# Side-chain substitutions in a minibinder against a RusA family protein

The target was an endodeoxyribonuclease RusA family protein from Beograduvirus.

Target sequence: MGAGRVFTMHIYKLPLPPSLNRIWRAVNGGVKLSKDARAWNAKAAAALPTGRVVTLKGRLRVTIFVHGPLKLKAVAFDIGNREKILCDLLTKQRVWEDDSQIDELLIFRGACEGQGFVVVQIEELT

Starting binder: QAVEHITVTVDEDGRLEVLLTRPDGSEEAYYIPNLASGDKRRVSLREFLRRLHEFARRLFRRR

Predicted complex (target, then binder):
């Protein structure tokens, strides 16, 4: 068995979240989650293990690699408008307790592939 | 079947312990040399995160 541990990184692959402007739809008397947002929530929740992962309670660095779909290969699409729905989902799924745990949030552009996806790297800082 | 979650732990010797979790809750653990180890003492945080990302992508592609 090795010596003491320096750090631990938790890594998830999830479907590409919809952009912020596609999350809400105006309806009579208010707003509701769009069909795209509801579909994404269901698909992302299903991509997590059926057993419960350990809920992280410390301070976090969250690093997100955003891989757009191939149809956007020639377009410099925004990488910074999908993280809210993603973090909300990870909170609801108890990957961590609350978004306020995030002290460092990094977002990188990845290569465009297929229908798109994200890779989320989560490290406890303490 | 498909890997859904990867945990990477680095020990004091710079070696990696990798834990793969599948949808049925089964786990696979193995040990590899540190991806950033060797003579490169000045790997930036950005470069480290990118190297780990490429490593993880290969693991997610396993069947």
């Amino acid at each position: 068995m090795g010596a003491g541990r320096v750090f631990t990184m938790h890594i998830y692959k999830l479907p590409l979240p919809p952009s912020l402007n596609r999350i809400w739809r105006a309806v009579n008397g208010g707003v509701k989650l769009s069909k795209d947002a509801r579909a994404w929530n269901a698909k992302a929740a299903a991509a997590l293990p059926t057993g419960r992962v350990v809920t992280l309670k410390g301070r976090l660095r969250v690093t997100i690699f955003v891989h757009g779909p191939l149809k956007l290969k020639a377009v410099a699409f925004d990488i910074g408008n999908r993280e809210k729905i993603l973090c909300d989902l990870l909170t609801k799924q108890r990957v961590w307790e609350d978004d306020s745990q995030i002290d460092e949030l990094l977002i990188f552009r990845g290569a465009c592939e297929g229908q798109g996806f994200v890779v989320v790297q989560i490290e406890e800082l303490t | 079947q498909a890997v859904e979650h990867i945990t990477v732990t680095v020990d004091e010797d710079g070696r990696l312990e990798v834990l793969l979790t599948r949808p049925d809750g089964s786990e696979e653990a193995y040990y590899i040399p540190n991806l950033a180890s060797g003579d490169k003492r000045r790997v930036s945080l950005r470069e480290f995160l990118r190297r780990l990302h490429e490593f993880a992508r290969r693991l997610f592609r396993r069947r």

All structures and binding effects described here were computed, not measured.

## Step 1: Positions 5 and 10

The binder's first strand received glutamine in place of His5 and methionine in place of Val10. His5 had rested against target Tyr12 and Pro49, while Val10 had formed backbone hydrogen bonds with target Val6 and Phe7 and touched the Phe7 ring.

The predicted effect was positive, and this design became the running best. Gln5 stayed against Tyr12 and added a hydrogen bond to it, and Met10 kept valine's contacts. The new bond may have helped, but neither substitution was tested alone.

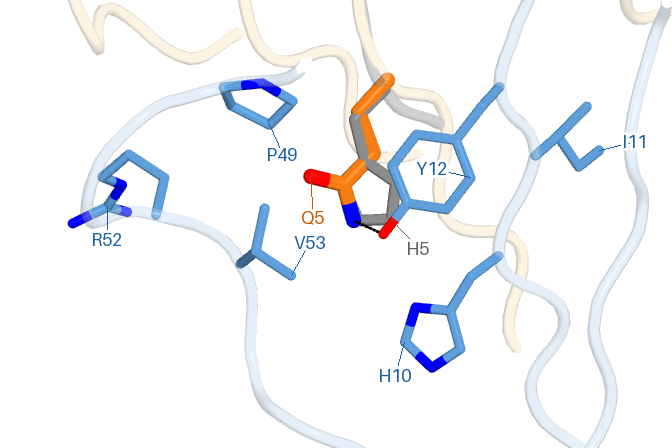
Glutamine in place of His5, near target Tyr12 and Pro49, with the old side chain gray, the new one orange and target residues blue. The close-ups each come from a single predicted structure, whose polar contacts are dashed; the text goes by what most predictions agree on, which may be fewer bonds.

## Step 2: Position 52

Phenylalanine went in place of Leu52, a binder helix residue that had lain against target Met9 and Ile11.

The predicted effect was neutral, so the running best stood. Phe52 kept Met9 but traded Ile11 for target Phe7. Binder Leu49 gained contacts with target Thr63, Phe108 and Gln121, while binder Thr9 lost a hydrogen bond to target Thr8. This nonpolar patch apparently accepted either side chain, with gains offsetting losses.

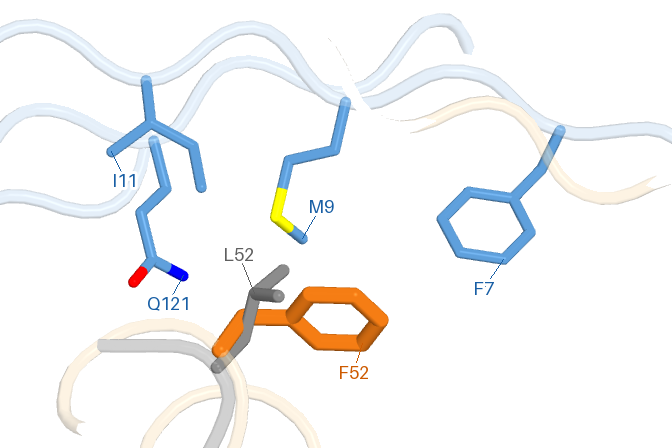
Phenylalanine in place of Leu52, near target Phe7, Met9 and Ile11.

## Step 3: Position 53

The binder helix received tryptophan in place of His53. The histidine had nestled against target Phe65 and Val119 and hydrogen-bonded to target His67 and Gln121, the latter through a backbone atom.

The predicted effect was strongly negative, and the substitution was dropped. No reliable bound structure emerged. Tryptophan probably could not reproduce the fit of the smaller ring, which combined packing with polar bonding.

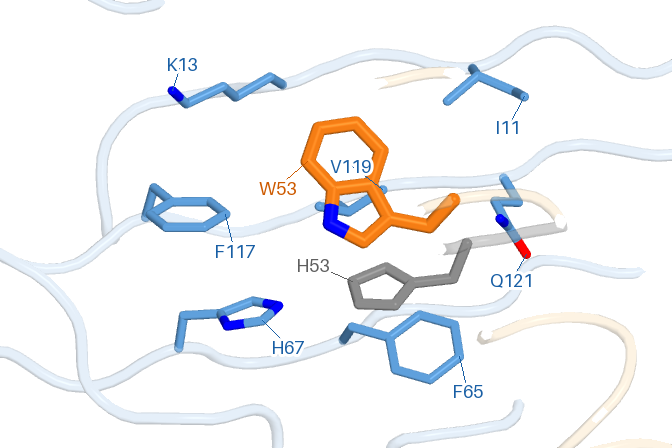
Tryptophan in place of His53, near target Phe65, His67, Val119 and Gln121.

## Step 4: Positions 6 and 27

This step put valine in place of Ile6 and aspartate in place of Glu27. In the binder's first strand, Ile6 had met target Ile11 through both backbone hydrogen bonding and its side chain. Glu27, in the third strand, had no lasting target contact.

The pair had a negative predicted effect and was discarded. Val6 kept the backbone bond but lost the side-chain contact, and Asp27 made no stable contact either. Valine, one carbon shorter, may have left a gap beside Ile11, although Asp27 could also have contributed.

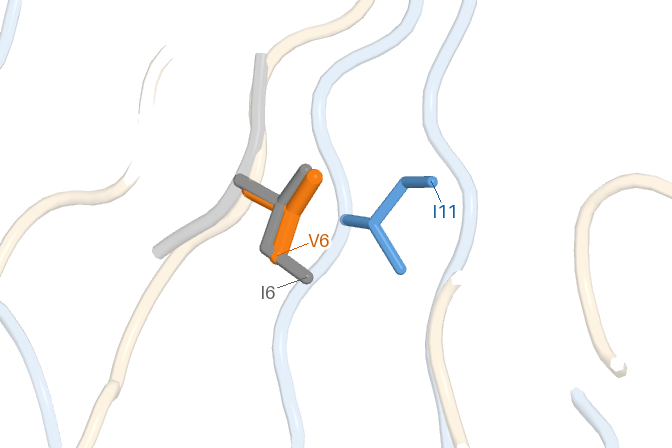
Valine in place of Ile6, beside target Ile11.

## Step 5: Position 49

Phenylalanine was tried in place of Leu49. This binder helix residue had only grazed target Met9, Thr63, Phe65, Leu106, Phe108 and Gln121.

The predicted effect was sharply negative, leaving the running best unchanged. The complex could not be modelled with confidence. Although leucine's contacts were light, it had neighbors all around, and a rigid aromatic ring may not have fitted among them.

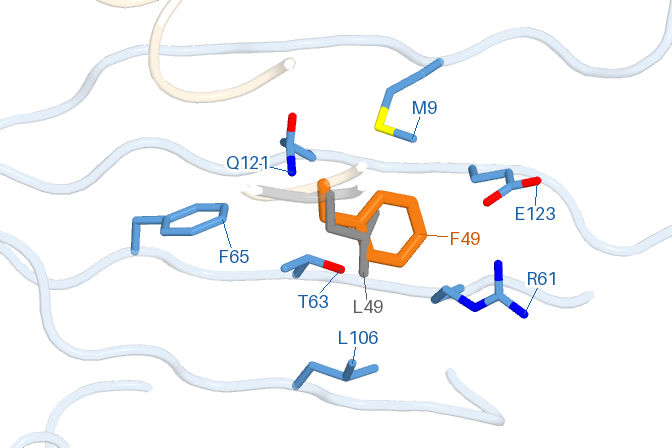
Phenylalanine in place of Leu49, near target Met9, Thr63, Phe65 and Leu106.

## Step 6: Positions 49 and 60

Alanine went in place of both Leu49 and Phe60 in the binder helix. Leu49 had made the light contacts just described, and Phe60 had covered target Ile11, Tyr12 and Lys13.

A large negative effect was predicted, and neither alanine was kept. Again there was no dependable bound arrangement. Cutting both side chains to methyl groups probably removed too much nonpolar surface, but their shares could not be separated.

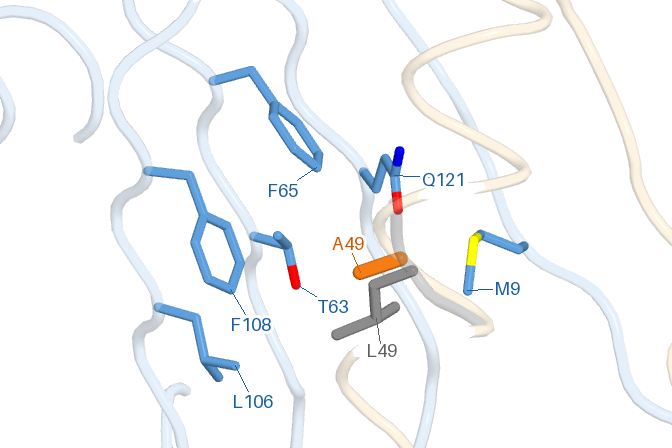
Alanine in place of Leu49, near target Met9, Thr63, Phe65 and Phe108.

## Step 7: Positions 45 and 50

The binder helix received lysine in place of Leu45 and phenylalanine in place of Arg50. Leu45 had leaned on target Arg61, and Arg50 on target Phe65.

Here the predicted effect was positive, giving a new running best. Lys45 formed a salt bridge with target Glu123 while staying against the similarly charged Arg61. Phe50 touched both target Phe65 and Phe108, and binder Met10 gained side-chain contact with target Val6.

Each substitution plausibly suited its surroundings, one placing a positive charge beside an acid and the other a ring among rings. Their individual contributions remained unknown.

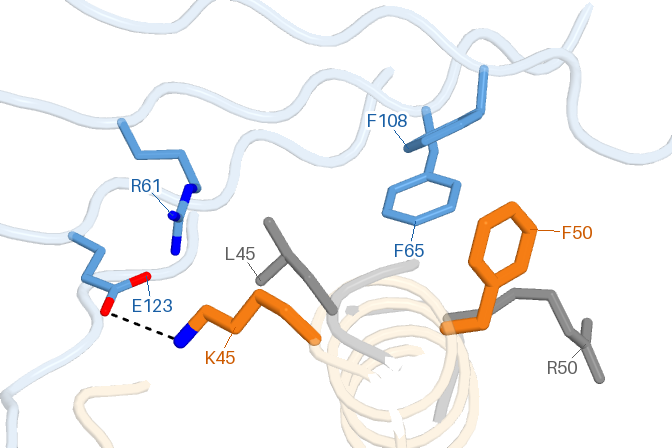
Phenylalanine in place of Arg50 and lysine in place of Leu45, with target Arg61, Phe65, Phe108 and Glu123.

## Step 8: Position 62

Leucine went in place of Arg62, a loop residue near the binder's C terminus with no persistent target contact.

The predicted effect came out negative, so arginine stayed. Leu62 did not engage the target either, though binder Arg57 gained contact with target Phe117. The contacts did not explain the result.

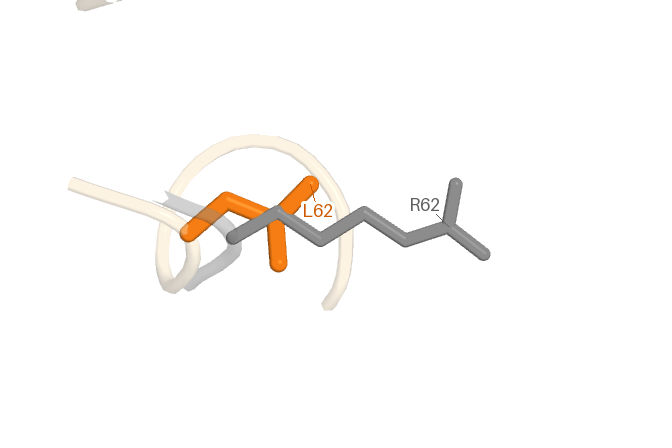
Leucine in place of Arg62, with no target residue close enough to be drawn.

## Step 9: Positions 8 and 46

The substitutions were threonine in place of Val8, in the binder's first strand, and serine in place of Arg46, in its helix. Val8 had paired its backbone with target Met9, and Arg46 had lain against target Phe108.

Their predicted effect was strongly negative, and both were rejected. No trustworthy complex was obtained. Threonine resembles valine in shape but adds a hydroxyl, which might have been costly near nonpolar residues, while serine was probably too short to reach Phe108. Either could have been responsible.

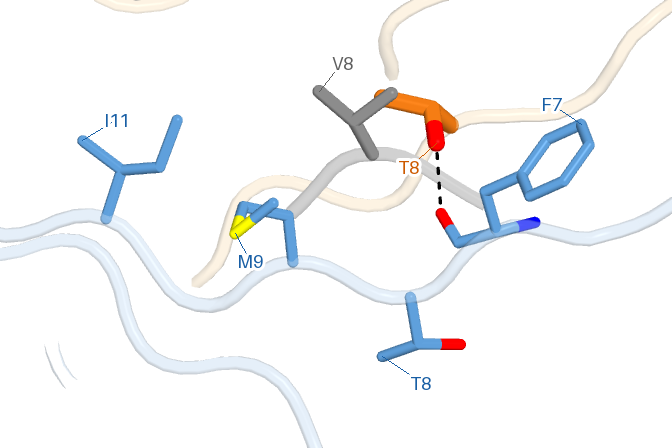
Threonine in place of Val8, near target Phe7, Thr8, Met9 and Ile11.

## Step 10: Position 48

Leucine was introduced in place of Phe48, the binder helix residue that had sat against target Phe7.

With a negative predicted effect, it did not enter the running best. Leu48 still touched Phe7, but other contacts shifted. Binder Leu52 exchanged target Ile11 for Phe7, binder Gln5 lost target Pro49, and the hydrogen bond with target Gln121 passed from binder His53 to Leu49. The larger ring may have filled this space better and held the helix in position.

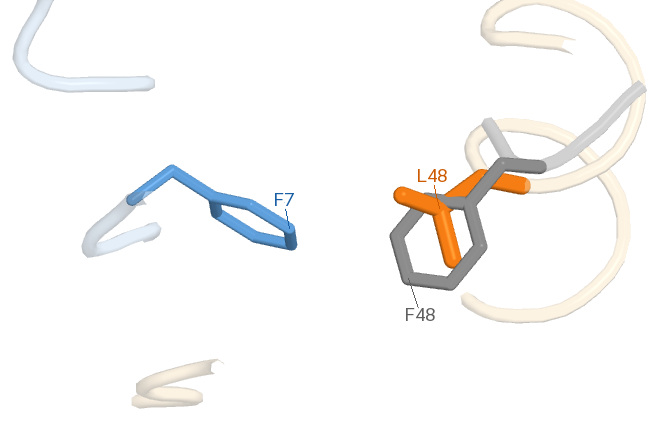
Leucine in place of Phe48, beside target Phe7.

## Step 11: Positions 6 and 12

The binder received methionine in place of Ile6 and aspartate in place of Glu12. Ile6 had backbone and side-chain contact with target Ile11, and Glu12, in a loop, had touched target Gly4.

The predicted effect was markedly negative, and the pair was set aside. Met6 kept both interactions with Ile11, but Asp12 only brushed target Ala3, Gly4 and Arg5. Binder Met10 lost side-chain contact with target Val6, and binder Arg57 lost target His67. The shorter acid may have loosened this end of the strand, or methionine may have fitted less well than isoleucine despite reaching Ile11.

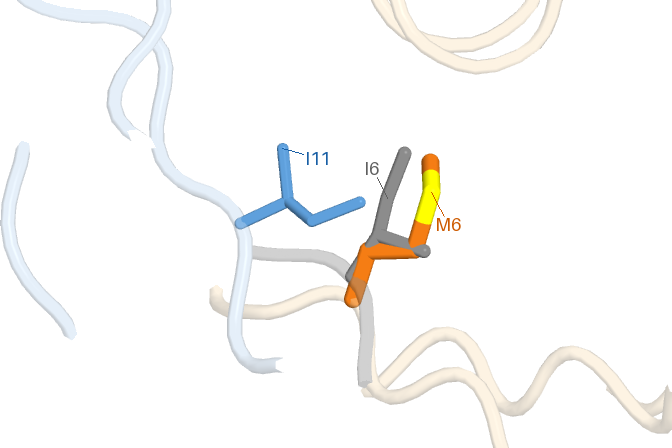
Methionine in place of Ile6, beside target Ile11.

## Step 12: Position 4

Leucine went in place of Glu4, which had lain against target Pro49 near the start of the binder's first strand.

This substitution had a positive predicted effect and joined the running best. Leu4 touched the same proline, so the likely gain was a better chemical match. A hydrocarbon side chain can cover proline's nonpolar ring without the cost of partly shielding a charge from water.

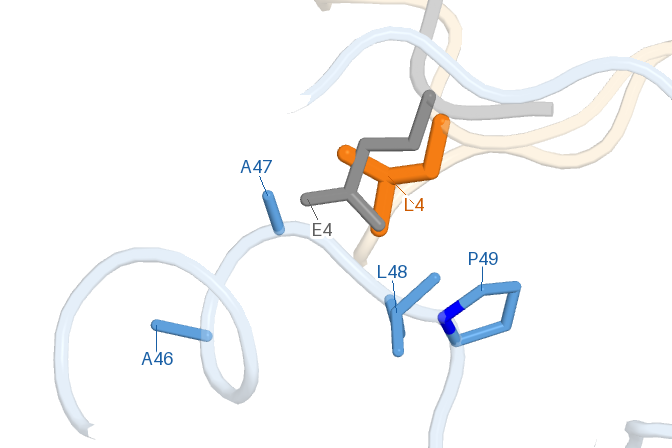
Leucine in place of Glu4, near target Ala47, Leu48 and Pro49.

## Step 13: Positions 16 and 29

Phenylalanine went in place of Leu16 and valine in place of Ala29, in the binder's second and third strands. Leu16 had skimmed target Phe7, while Ala29 had no regular target contact.

The predicted effect was negative, and neither was carried forward. Neither new residue settled against the target. Binder Leu4 gained target Leu48, but binder Lys45 lost its salt bridge with target Glu123. The added bulk may have shifted the binder's own packing.

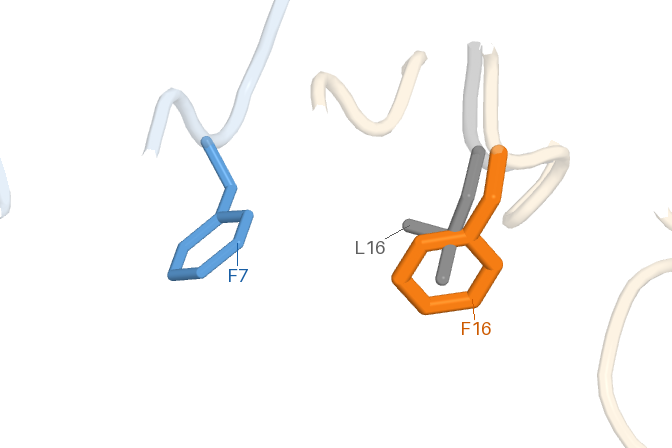
Phenylalanine in place of Leu16, with target Phe7.

## Step 14: Positions 48 and 60

The binder helix received leucine in place of Phe48 and tyrosine in place of Phe60. Phe48 had contacted target Phe7, and Phe60 had spanned target Ile11, Tyr12 and Lys13.

A strongly negative predicted effect left the running best as it was. Leu48 kept Phe7, Tyr60 retained only Lys13, and binder Gln5 lost target Pro49. Leu48 alone had cost less in step 10, though in a slightly different design. Tyr60 therefore probably added to the loss, perhaps because its hydroxyl displaced the ring from Ile11 and Tyr12.

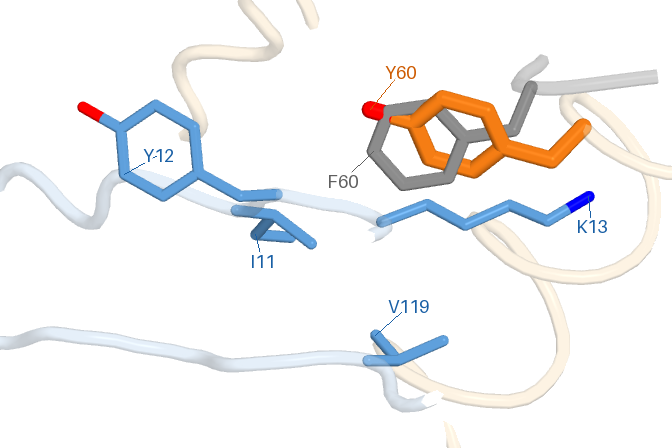
Tyrosine in place of Phe60, near target Ile11, Tyr12 and Lys13.

## Step 15: Positions 50 and 53

This step put methionine in place of Phe50 and valine in place of His53 in the binder helix. Phe50 had touched target Phe65 and Phe108. His53 had touched target Phe65 and Val119 and hydrogen-bonded to target His67.

The predicted effect was heavily negative, and both were discarded. The binder could not be placed reliably on the target. Removing both rings beside Phe65, along with histidine's hydrogen-bonding ability, probably weakened this patch, though neither substitution was isolated.

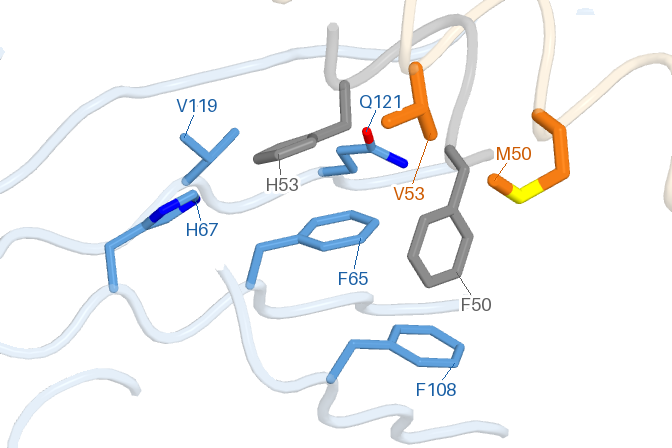
Valine in place of His53 and methionine in place of Phe50, with target Phe65, His67, Phe108 and Val119.

## Step 16: Positions 25 and 53

The binder received alanine in place of Gly25 and lysine in place of His53. Gly25, in the third strand, had glancing contact with target Arg52. His53 had sat against target Phe65 and Val119, hydrogen-bonded to target His67.

Once more the predicted effect was strongly negative, and the running best stood. Ala25 made no lasting contact. Lys53 touched Phe65, His67 and Val119 but lacked the hydrogen bond. Binder Arg57 exchanged His67 for target Phe117, and binder Gln5 and Thr9 gained hydrogen bonds to target His10 and Thr8, respectively. As with tryptophan and valine, losing histidine's particular fit was a plausible cause, although alanine may also have strained a backbone shape suited to glycine.

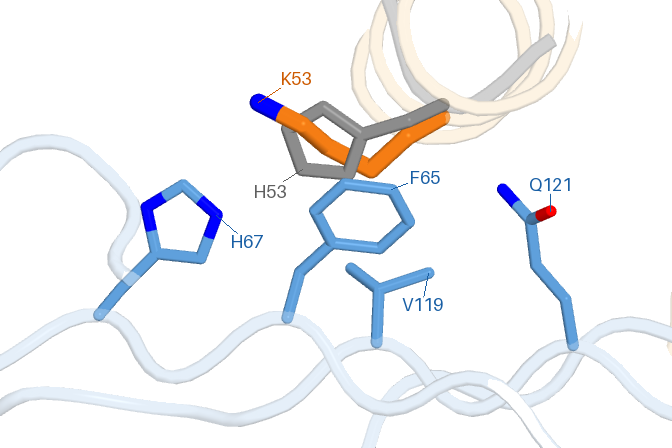
Lysine in place of His53, near target Phe65, His67, Val119 and Gln121.

## The overall best design

The best design came from step 12 and carried Leu4, Gln5, Met10, Lys45 and Phe50. Its interface was modelled with confidence, and its predicted effect on binding relative to the start was strongly positive.

Final binder: QAVLQITVTMDEDGRLEVLLTRPDGSEEAYYIPNLASGDKRRVSKREFLFRLHEFARRLFRRR

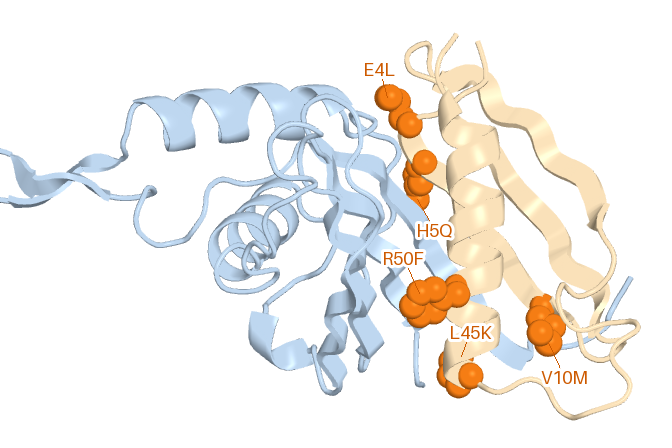
The whole final complex, with the target pale blue, the binder pale orange and side chains that differ from the start as orange spheres.

## What this target wants from a binder

The predictions favored a strand and a helix working together. Along the strand, binder positions 6, 8, 10 and 12 paired their backbones with the target between Gly4 and Ile11. Nonpolar leucine was favored at binder position 4, against target Pro49. Gln5, hydrogen-bonded to target Tyr12, and Met10 were favored as a pair. Keeping Ile6, Val8 and Glu12 looked prudent, although each was changed only alongside another residue.

In the binder helix, the predictions favored phenylalanine at 48 against target Phe7 and at 60 across target Ile11 to Lys13. They preferred leucine at 49 and accepted leucine or phenylalanine at 52. Binder Lys45, near target Glu123, and Phe50, against target Phe65 and Phe108, were favored together. Histidine suited position 53, where its compact ring could both pack and hydrogen-bond to target His67. Binder Ala56, against target Ile11, and Arg57, salt-bridged to target Glu113, also belonged to the interface but were never varied.

The predictions argued against larger rings at binder positions 49 and 53, against giving up the phenylalanines at 48 and 60, and against assuming that a residue with little target contact, such as binder Arg62, could be changed freely.